Designing a nanobody against a nitrilase family protein

The target, a nitrilase family protein from Bacteroidota, has this sequence: MSILKVAITQFNIAWKDKQANFTKIEELLAGKQADLVVLPEMFQTGFCTDDAAIAETMEGESIVWIQEFSKEMDAAVCGSLAIKEEGVIYNRLIMASKGEVVGHYDKTHLFGMGGEPEHIAPGSSKVDMVVQDFKIRTTVCYDLRFPYTSFNDSEYDILLNVANWPSARITHWDVLLQARAIENQAYVIACNRVGEQLDKDGKAFYYPGHSSVYSPSGEQLAHSLKEEVIEISLDKKEIETTREKLPFLKDRRM

The starting binder is a nanobody (VHH) with this sequence: QVQLQESGGGLVQAGGSLRLSCAVSGSIFKIDRMGWYRQAPGKQREFVASIAGSGLTDYRDSVKGRFTISRDNAKNTVYLQMNSLKPEDTAVYYCNAVIRRPSDPDGSPVYWGQGTQVTVSS

Predicted complex (target, then binder):
């Protein structure tokens, strides 16, 4: 297959209400077809890093849900959530397909300003996952700021980022995503949440979305400022043509 | 205090046009985003249009091609030009803005106007 159909689910995550979030995702994706469904960072709770009660094991309800949903959609489904393993909590991106977890990636760069490192442990490895014949580099939110995580040493086709990226720094999000597409000569798929969120002290944060798709040459192919599903088809031939015309990846050094 | 004030609503026949304005006043560090929402009686408030600080825009599918959002940063004002109006566009239209204040540059509270009625007669 040389075409990948992608559904990017930009939605307003209900704070710590897993069932409402599952229902919302199901409603947004009802009747849609995709090869890859992308959900935001911590899609079932929002960016809640200081409450151990929301973390699940790899056998938890959210893992069961994503497995079942992947079967219902006949698609790979991915997003991140808090996963507890042997007493340690990770911000873990899960990919499920055909009713099974087929891979995971633990967020490597934790958001220090938000206190994430106080309760979450960093991952240690870059992870590529395959959907059909597309190789996908997986990253989570803050990882975007750190080019090492995105460095295309594997000739991946797609850079994926799932996020809760706030309005105050949305210009950084937009610029960095485009830069990552250009420098790695890969599609960029980025899924952010939308909506207003109050923290425990009543301080308001707005998440503006800006979920986007960039071509391997840096053209913005899609974007959204609202709650919706972005549907787009990615062509592997576009990657091949770009790298053929501009053969820059062979000149990279570690 | 930050305040938002809509204007420009009214009664118009189907096929007609209206231009809504929303001016932001008060102590502002930066307006990151402005938008329009609407609420018909007995319905939930729904997204109509948004414009980011960069100028990037987005629209509800049912209004795309008929409505145009724009902003004047010097006046801290957002506009909604509504053309080819239909009876189903009848609603109270609310503007909102995501505004950072000098005292809290990391916060991103959303402020809402009080709304302006738009009525499209058939």
């Amino acid at each position: 297959m040389s075409i990948l159909k992608v559904a990017i689910t930009q939605f307003n995550i209900a704070w710590k209400d897993k069932q409402a979030n599952f229902t919302k995702i199901e409603e947004l994706l009802a009747g849609k077809q995709a090869d890859l469904v992308v959900l935001p960072e911590m899609f079932q709770t929002g960016f809640c890093t200081d409450d151990a009660a929301i973390a699940e094991t790899m056998e938890g309800e959210s893992i069961v849900w994503i497995q079942e949903f992947s079967k219902e959609m006949d698609a790979a489904v991915c997003g991140s959530l808090a996963i507890k393993e042997e007493g340690v909590i990770y911000n873990r991106l899960i990919m499920a397909s055909k009713g099974e977890v087929v891979g995971h990636y633990d967020k490597t760069h934790l958001f220090g300003m938000g206190g994430e490192p106080e309760h979450i442990a960093p991952g240690s490895s870059k992870v590529d996952m395959v959907v059909q014949d597309f190789k996908i580099r997986t990253t989570v939110c803050y990882d975007l700021r750190f080019p090492y995580t995105s460095f295309n040493d594997s000739e991946y086709d797609i850079l994926l980022n799932v996020a809760n990226w706030p309005s105050a720094r949305i210009t950084h999000w937009d610029v960095l995503l485009q830069a990552r597409a250009i420098e790695n000569q890969a599609y960029v798929i980025a899924c952010n949440r939308v909506g207003e969120q109050l923290d425990k002290d009543g301080k308001a944060f707005y998440y503006p979305g800006h979920s986007s798709v960039y071509s391997p040459s840096g053209e913005q192919l899609a974007h959204s400022l609202k709650e919706e599903v972005i549907e787009i088809s990615l062509d592997k031939k576009e990657i091949e043509t770009t790298r053929e015309k501009l053969p820059f990846l062979k000149d990279r050094r570690m | 205090q930050v305040q938002l004030q809509e204007s420009g609503g009214g009664l118009v026949q189907a096929g007609g046009s209206l231009r809504l304005s929303c001016a932001v006043s008060g102590s502002i560090f930066k307006i990151d985003r402005m938008g329009w929402y609407r609420q018909a009686p007995g319905k939930q408030r729904e997204f109509v249009a948004s414009i980011a600080g960069s100028g990037l825009t987005d629209y509800r599918d049912s209004v795309k091609g008929r409505f145009t959002i724009s902003r004047d940063n010097a006046k801290n004002t957002v506009y909604l030009q509504m053309n080819s109006l239909k009876p189903e566009d009848t609603a109270v239209y609310y503007c909102n803005a995501v505004i950072r204040r000098p005292s809290d540059p990391d916060g991103s509270p959303v402020y809402w106007g009080q709304g302006t009625q738009v009525t499209v007669s058939s």

The site includes the target's strand residues Lys203 to Tyr206, His210 and His223, and its loop residues Ser167 to Arg169, Pro208, Leu225 and Lys226. The nanobody's CDR3 loop lies along the stretch ending at Tyr206, CDR2 and nearby framework residues meet His223 to Lys226, and CDR1 reaches between them. Numbering is sequential along each chain and follows no antibody scheme.

All structures and outcomes here are computed predictions, and none comes from an experiment. Each mutant is built from the best design so far, called the reference, and compared with it.

What happens when Leu56 to Phe and Tyr59 to Phe are made together in the binder's CDR2? The mutant ranks far worse. In the reference, Leu56 rests against the target's His223, and the backbone of Tyr59 hydrogen-bonds to the target's Lys226. With both substitutions, the binder cannot be placed reliably on the target. Removing a tyrosine hydroxyl need not disturb a backbone bond, so the bulkier ring at position 56 is a plausible cause, though the two effects cannot be separated.

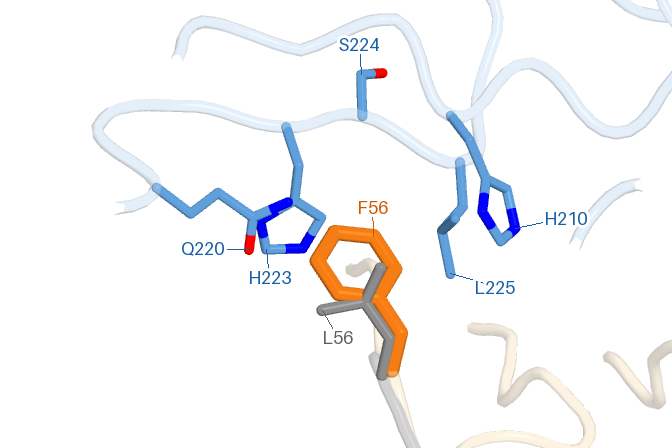
Leu56 to Phe is overlaid on the reference pose, with the old side chain gray, the new one orange, and target residues including His210, His223 and Leu225 blue. Here and below, any dashes link polar atoms that lie close in one sampled model; a bond that most other predictions lack is treated as absent in the text.

How does Asp32 to Arg, in CDR1, fare? It is expected to reduce affinity sharply. The binder's Asp32 forms a hydrogen bond with the target's Ser167, whereas the mutant has no dependable binding pose. Arginine replaces a short hydrogen-bond acceptor with a long, positive donor, which probably fits poorly beside a target loop that already carries Arg169.

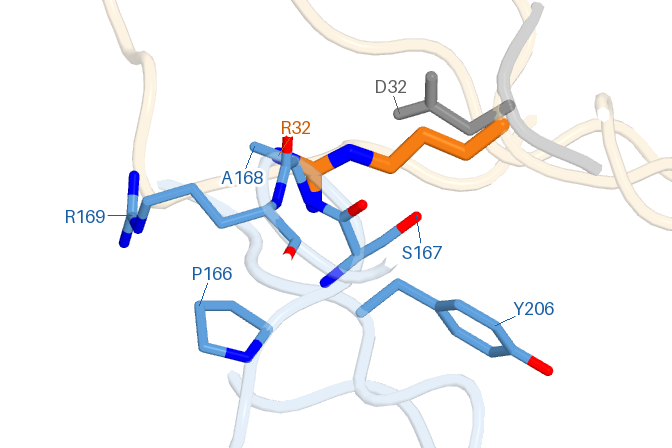
Asp32 to Arg is overlaid on the reference pose near the target's Ser167, Ala168 and Arg169.

What does Ala52 to Leu do in CDR2? This substitution is predicted to be very damaging. The binder's Ala52 only grazes the target's His210 and Leu225, and with leucine no convincing complex emerges. A light contact can look like room to grow, but this space may hold little more than a methyl group.

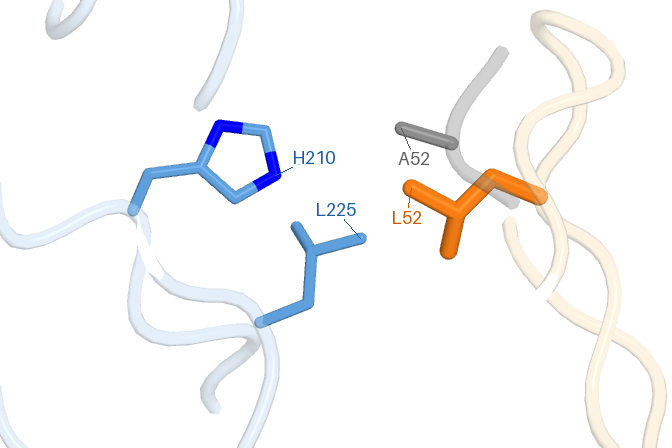
Ala52 to Leu is shown with the target's His210 and Leu225.

Turning to CDR3, what follows from Val98 to Gln together with Pro109 to Tyr? The pair underperforms badly in silico. The binder's Val98 sits against the target's Tyr206, while Pro109 just brushes the target's Ala204. The mutant's placement is too uncertain to assign new contacts. Glutamine brings a polar amide to a nonpolar contact, and replacing proline removes a restraint on the loop, so either could be responsible.

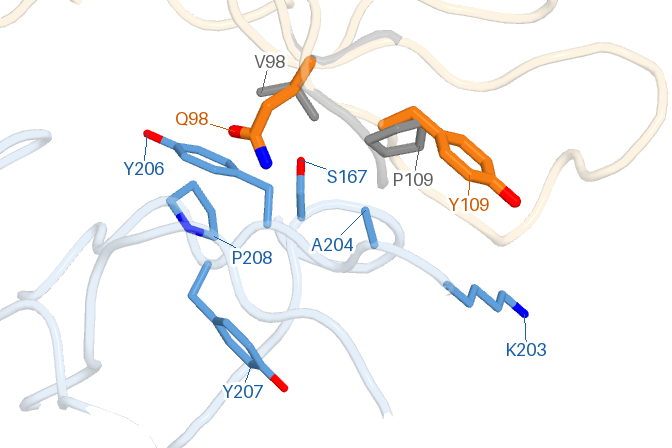
Val98 to Gln and Pro109 to Tyr are overlaid on the reference pose near the target's Lys203, Ala204 and Tyr206.

Where does a mutant with Tyr59 to Asp in CDR2 and Ser108 to Thr in CDR3 stand? It is expected to be a much weaker binder, and it has no trustworthy pose. In the reference, Ser108 pairs its backbone with those of the target's Ala204 and Tyr206, lies against Phe205 and Tyr206, and bonds through its hydroxyl to the Tyr206 backbone. Threonine's extra methyl could crowd this close fit. Alternatively, losing the ring of the binder's Tyr59 could unsettle the backbone that meets the target's Lys226.

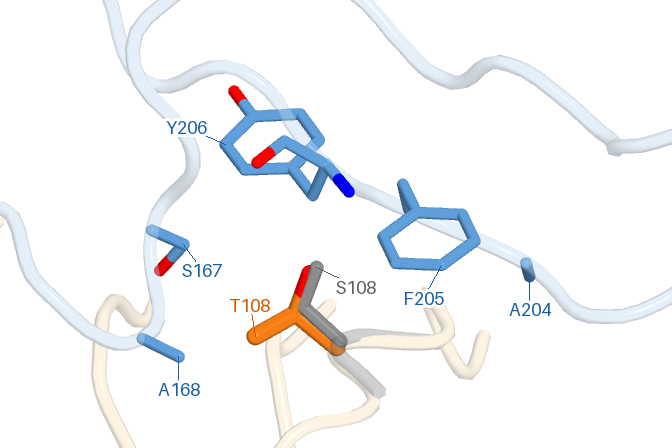
Ser108 to Thr is overlaid on the reference pose beside the target's Ala204, Phe205 and Tyr206.

What is the effect of Arg100 to Gln in CDR3? The mutant ranks better and becomes the reference. Both side chains lie against the target's Ala168, so the contacts alone do not explain the gain. One possibility is that neutral glutamine preserves the packing while removing a positive charge near the target's Arg169.

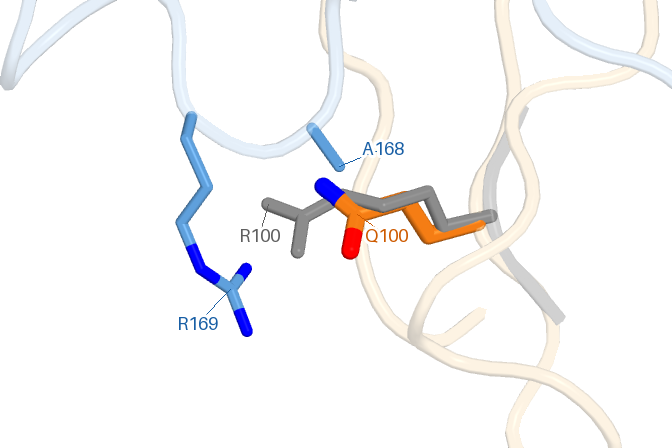
Arg100 to Gln is shown with the target's Ala168 and Arg169.

With Gln100 carried forward, how does Ser108 to Lys compare? A large loss of affinity is predicted. The binder's Ser108 still hydrogen-bonds to the backbone of the target's Ala204 and Tyr206 in the reference, but the lysine mutant finds no reliable position. Where two backbones run this close, a long, charged side chain probably has nowhere to go.

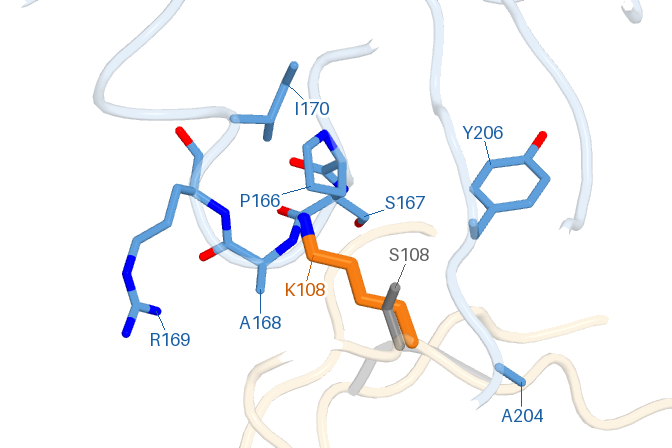
Ser108 to Lys is overlaid on the reference pose among the target's Pro166 to Ile170, Ala204 and Tyr206.

Back in CDR2, what comes of Leu56 to Asn? It ranks far worse than the reference. Leucine's contact with the target's His223 gives way to a complex that cannot be modelled with confidence. Asparagine is smaller and polar, and likely covers the histidine ring less well. Along with the earlier double mutant containing Phe56, this suggests that both leucine's shape and its nonpolar character matter.

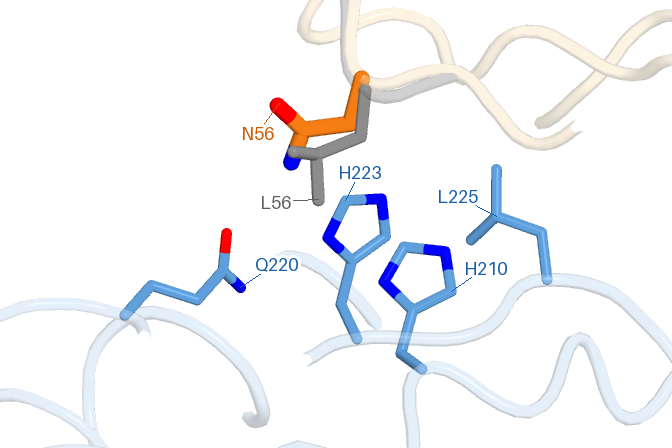
Leu56 to Asn is overlaid on the reference pose near the target's His210, Gln220 and His223.

What about Ser108 to Ala in CDR3? This mutant is expected to be a weaker binder, though the penalty is smaller than with lysine. Ala108 keeps the backbone bond to the target's Ala204, but loses both the side-chain and backbone bonds to Tyr206. Small size therefore seems insufficient, and the serine hydroxyl may help hold the two backbones together.

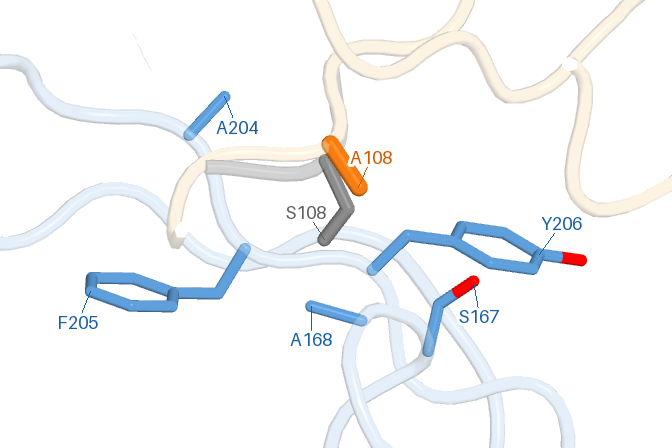
Ser108 to Ala is shown with the target's Ala204, Phe205 and Tyr206.

How does the design respond to Asp58 to Ser in CDR2? The substitution is predicted to be highly damaging. The binder's Asp58 hydrogen-bonds to the backbone of the target's Leu225, nestles against Leu225 and Lys226, and forms a salt bridge with Lys226, although it also lies near the like-charged Glu228. Serine yields no credible pose. It removes that possible repulsion, but is uncharged and probably too short to maintain the favorable contacts.

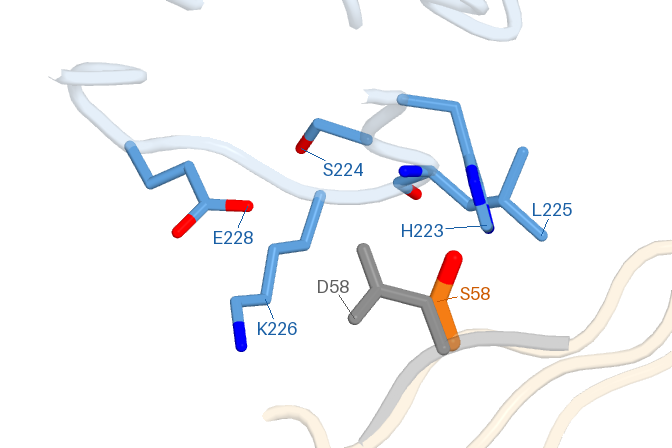
Asp58 to Ser is overlaid on the reference pose beside the target's Leu225, Lys226 and Glu228.

What results from combining Ser54 to Asn in CDR2 with Arg101 to Leu in CDR3? The pair outperforms the reference in silico, and both substitutions are carried forward. Neither original residue touches the target consistently. Asn54 now reaches the target's Asp174, in a helix, with a hydrogen bond, while Leu101 still makes no lasting contact. Elsewhere, the binder's Arg33 stops packing against the target's Tyr206, and Ser108 loses its backbone pairing with that residue. An amide donating to a carboxylate is a plausible source of the gain, but neither substitution is tested alone, so the credit belongs to the pair.

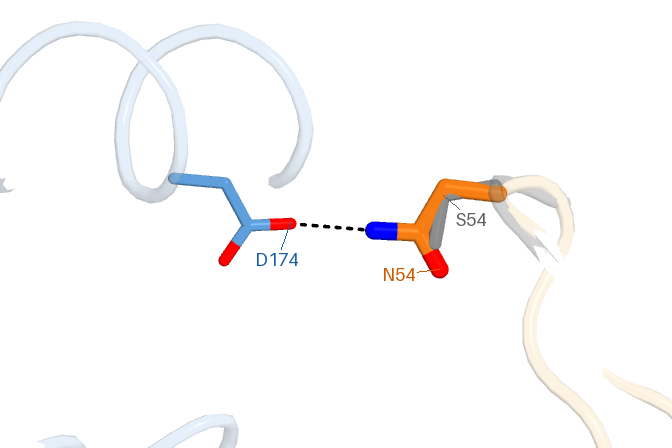
Ser54 to Asn is shown with the target's Asp174.

What does Val98 to Thr, in CDR3, do to this reference? It is expected to reduce affinity greatly. Threonine lies against the target's Tyr206 just as valine does. The visible changes are at the binder's Arg33, which regains contact with Tyr206 but loses its bond to the target's Pro208 backbone and its packing against Leu225. Swapping a methyl for a hydroxyl may thus disturb the neighborhood even when shape is conserved. A preference for a nonpolar residue here also fits the earlier mutant containing Gln98.

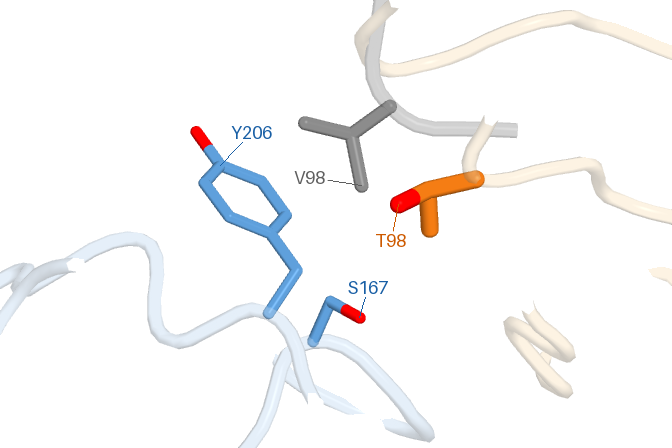
Val98 to Thr is shown with the target's Ser167 and Tyr206.

How does Arg33 to Glu, in CDR1, turn out? It is predicted to be advantageous, and this mutant becomes the reference. Before the change, Arg33 hydrogen-bonds to the target's His210 and to the backbones of Pro208 and Leu225, and also presses against the latter two. Glu33 keeps only the Pro208 packing and the His210 bond, while the binder's Ser108 recovers its backbone pairing with the target's Tyr206. A carboxylate may be a better partner for the histidine, or the shorter side chain may let CDR3 settle. A residue with many contacts is not necessarily the best one for its position.

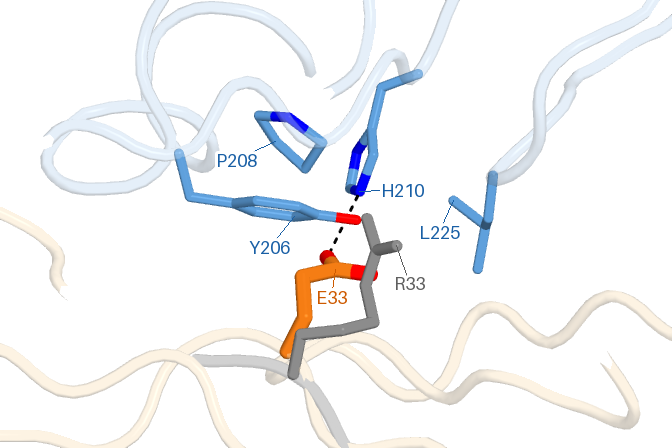
Arg33 to Glu is shown with the target's Tyr206, Pro208, His210 and Leu225.

With Glu33 in place, what happens with Ser50 to Arg in CDR2? The mutant ranks about the same, so the reference keeps serine. Ser50 touches the target's Leu225. Arginine retains that contact and adds packing and a hydrogen bond with the target's Tyr206, but the binder's Glu33 no longer rests against the target's Pro208. The gains and the loss may roughly cancel.

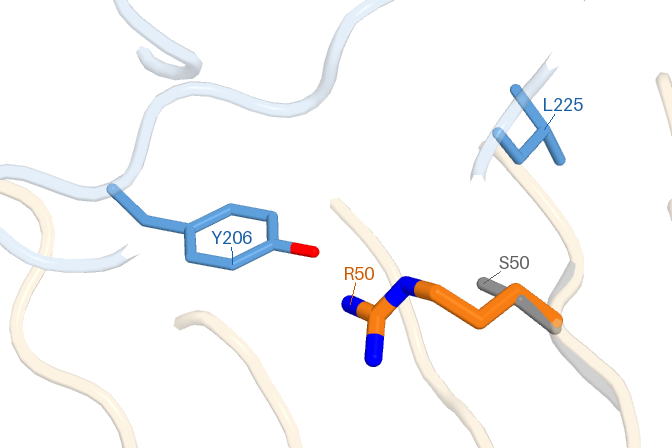
Ser50 to Arg is shown with the target's Tyr206 and Leu225.

How do Asp58 to Gln in CDR2 and Val110 to Ile in CDR3 fare together? They underperform in silico and are not kept. Gln58 preserves the bond to the target's Leu225 backbone and the packing against Leu225 and Lys226. It gains a hydrogen bond to Glu228 but gives up the salt bridge to Lys226. Ile110 contacts the target's Glu196 and Tyr206 as valine does. Meanwhile, the binder's Glu33 loses the target's Pro208 and His210, and Ser50 loses Leu225. The missing negative charge would fit both this result and that of Asp58 to Ser, although the larger isoleucine could also contribute.

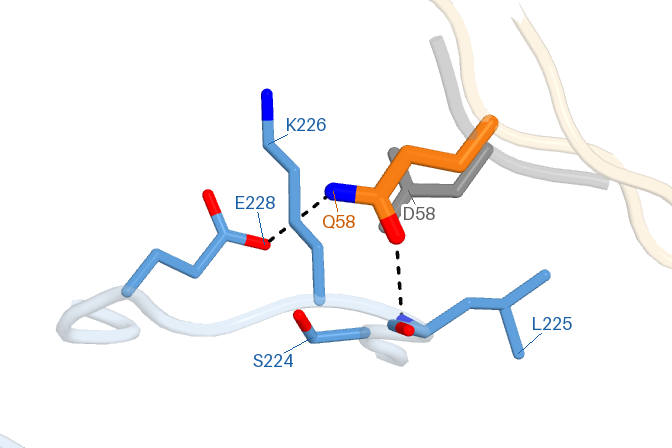
Asp58 to Gln is shown with the target's Leu225, Lys226 and Glu228.

The best design overall carries Arg33 to Glu, Ser54 to Asn, Arg100 to Gln and Arg101 to Leu. It ranks far better than the starting nanobody, and its interface is predicted with confidence.

Its sequence is: QVQLQESGGGLVQAGGSLRLSCAVSGSIFKIDEMGWYRQAPGKQREFVASIAGNGLTDYRDSVKGRFTISRDNAKNTVYLQMNSLKPEDTAVYYCNAVIQLPSDPDGSPVYWGQGTQVTVSS

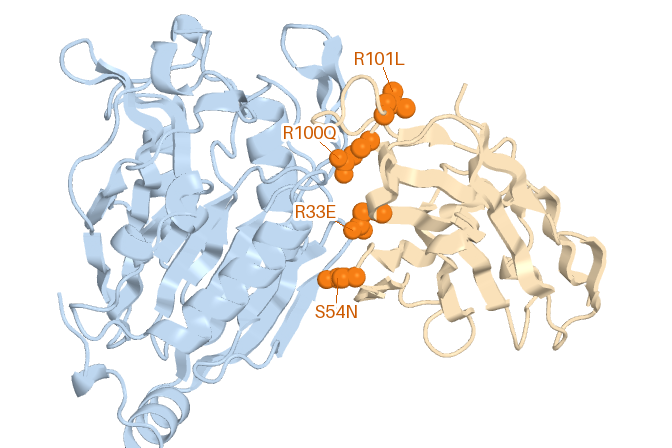
The whole final complex is shown with the target pale blue, the binder pale orange, and the side chains that differ from the start as orange spheres.

Against this target, the predictions favor a binder whose CDR3 lies closely along the target's Ala204 to Tyr206. That calls for a small hydroxyl-bearing serine at binder position 108 and compact nonpolar residues at 98 and 110 against Tyr206. In CDR2, they favor leucine at 56 against the target's His223, a small residue at 52, and aspartate at 58 for the target's Lys226. In CDR1, they favor acidic side chains, with Asp32 facing the target's Ser167 and Glu33 facing His210. Neutral glutamine is preferred to arginine at 100, and Asn54, which reaches the target's Asp174, is favored together with Leu101. The binder's Asp61, Asp104 and Asp106 form modelled salt bridges with the target's Lys226, Lys203 and Arg169, respectively, though no mutant tests them.

The predictions argue against extra bulk at binder positions 52 and 108, polar side chains at 56 and 98, arginine at 32, and removal of the hydroxyl at 108 or the negative charge at 58.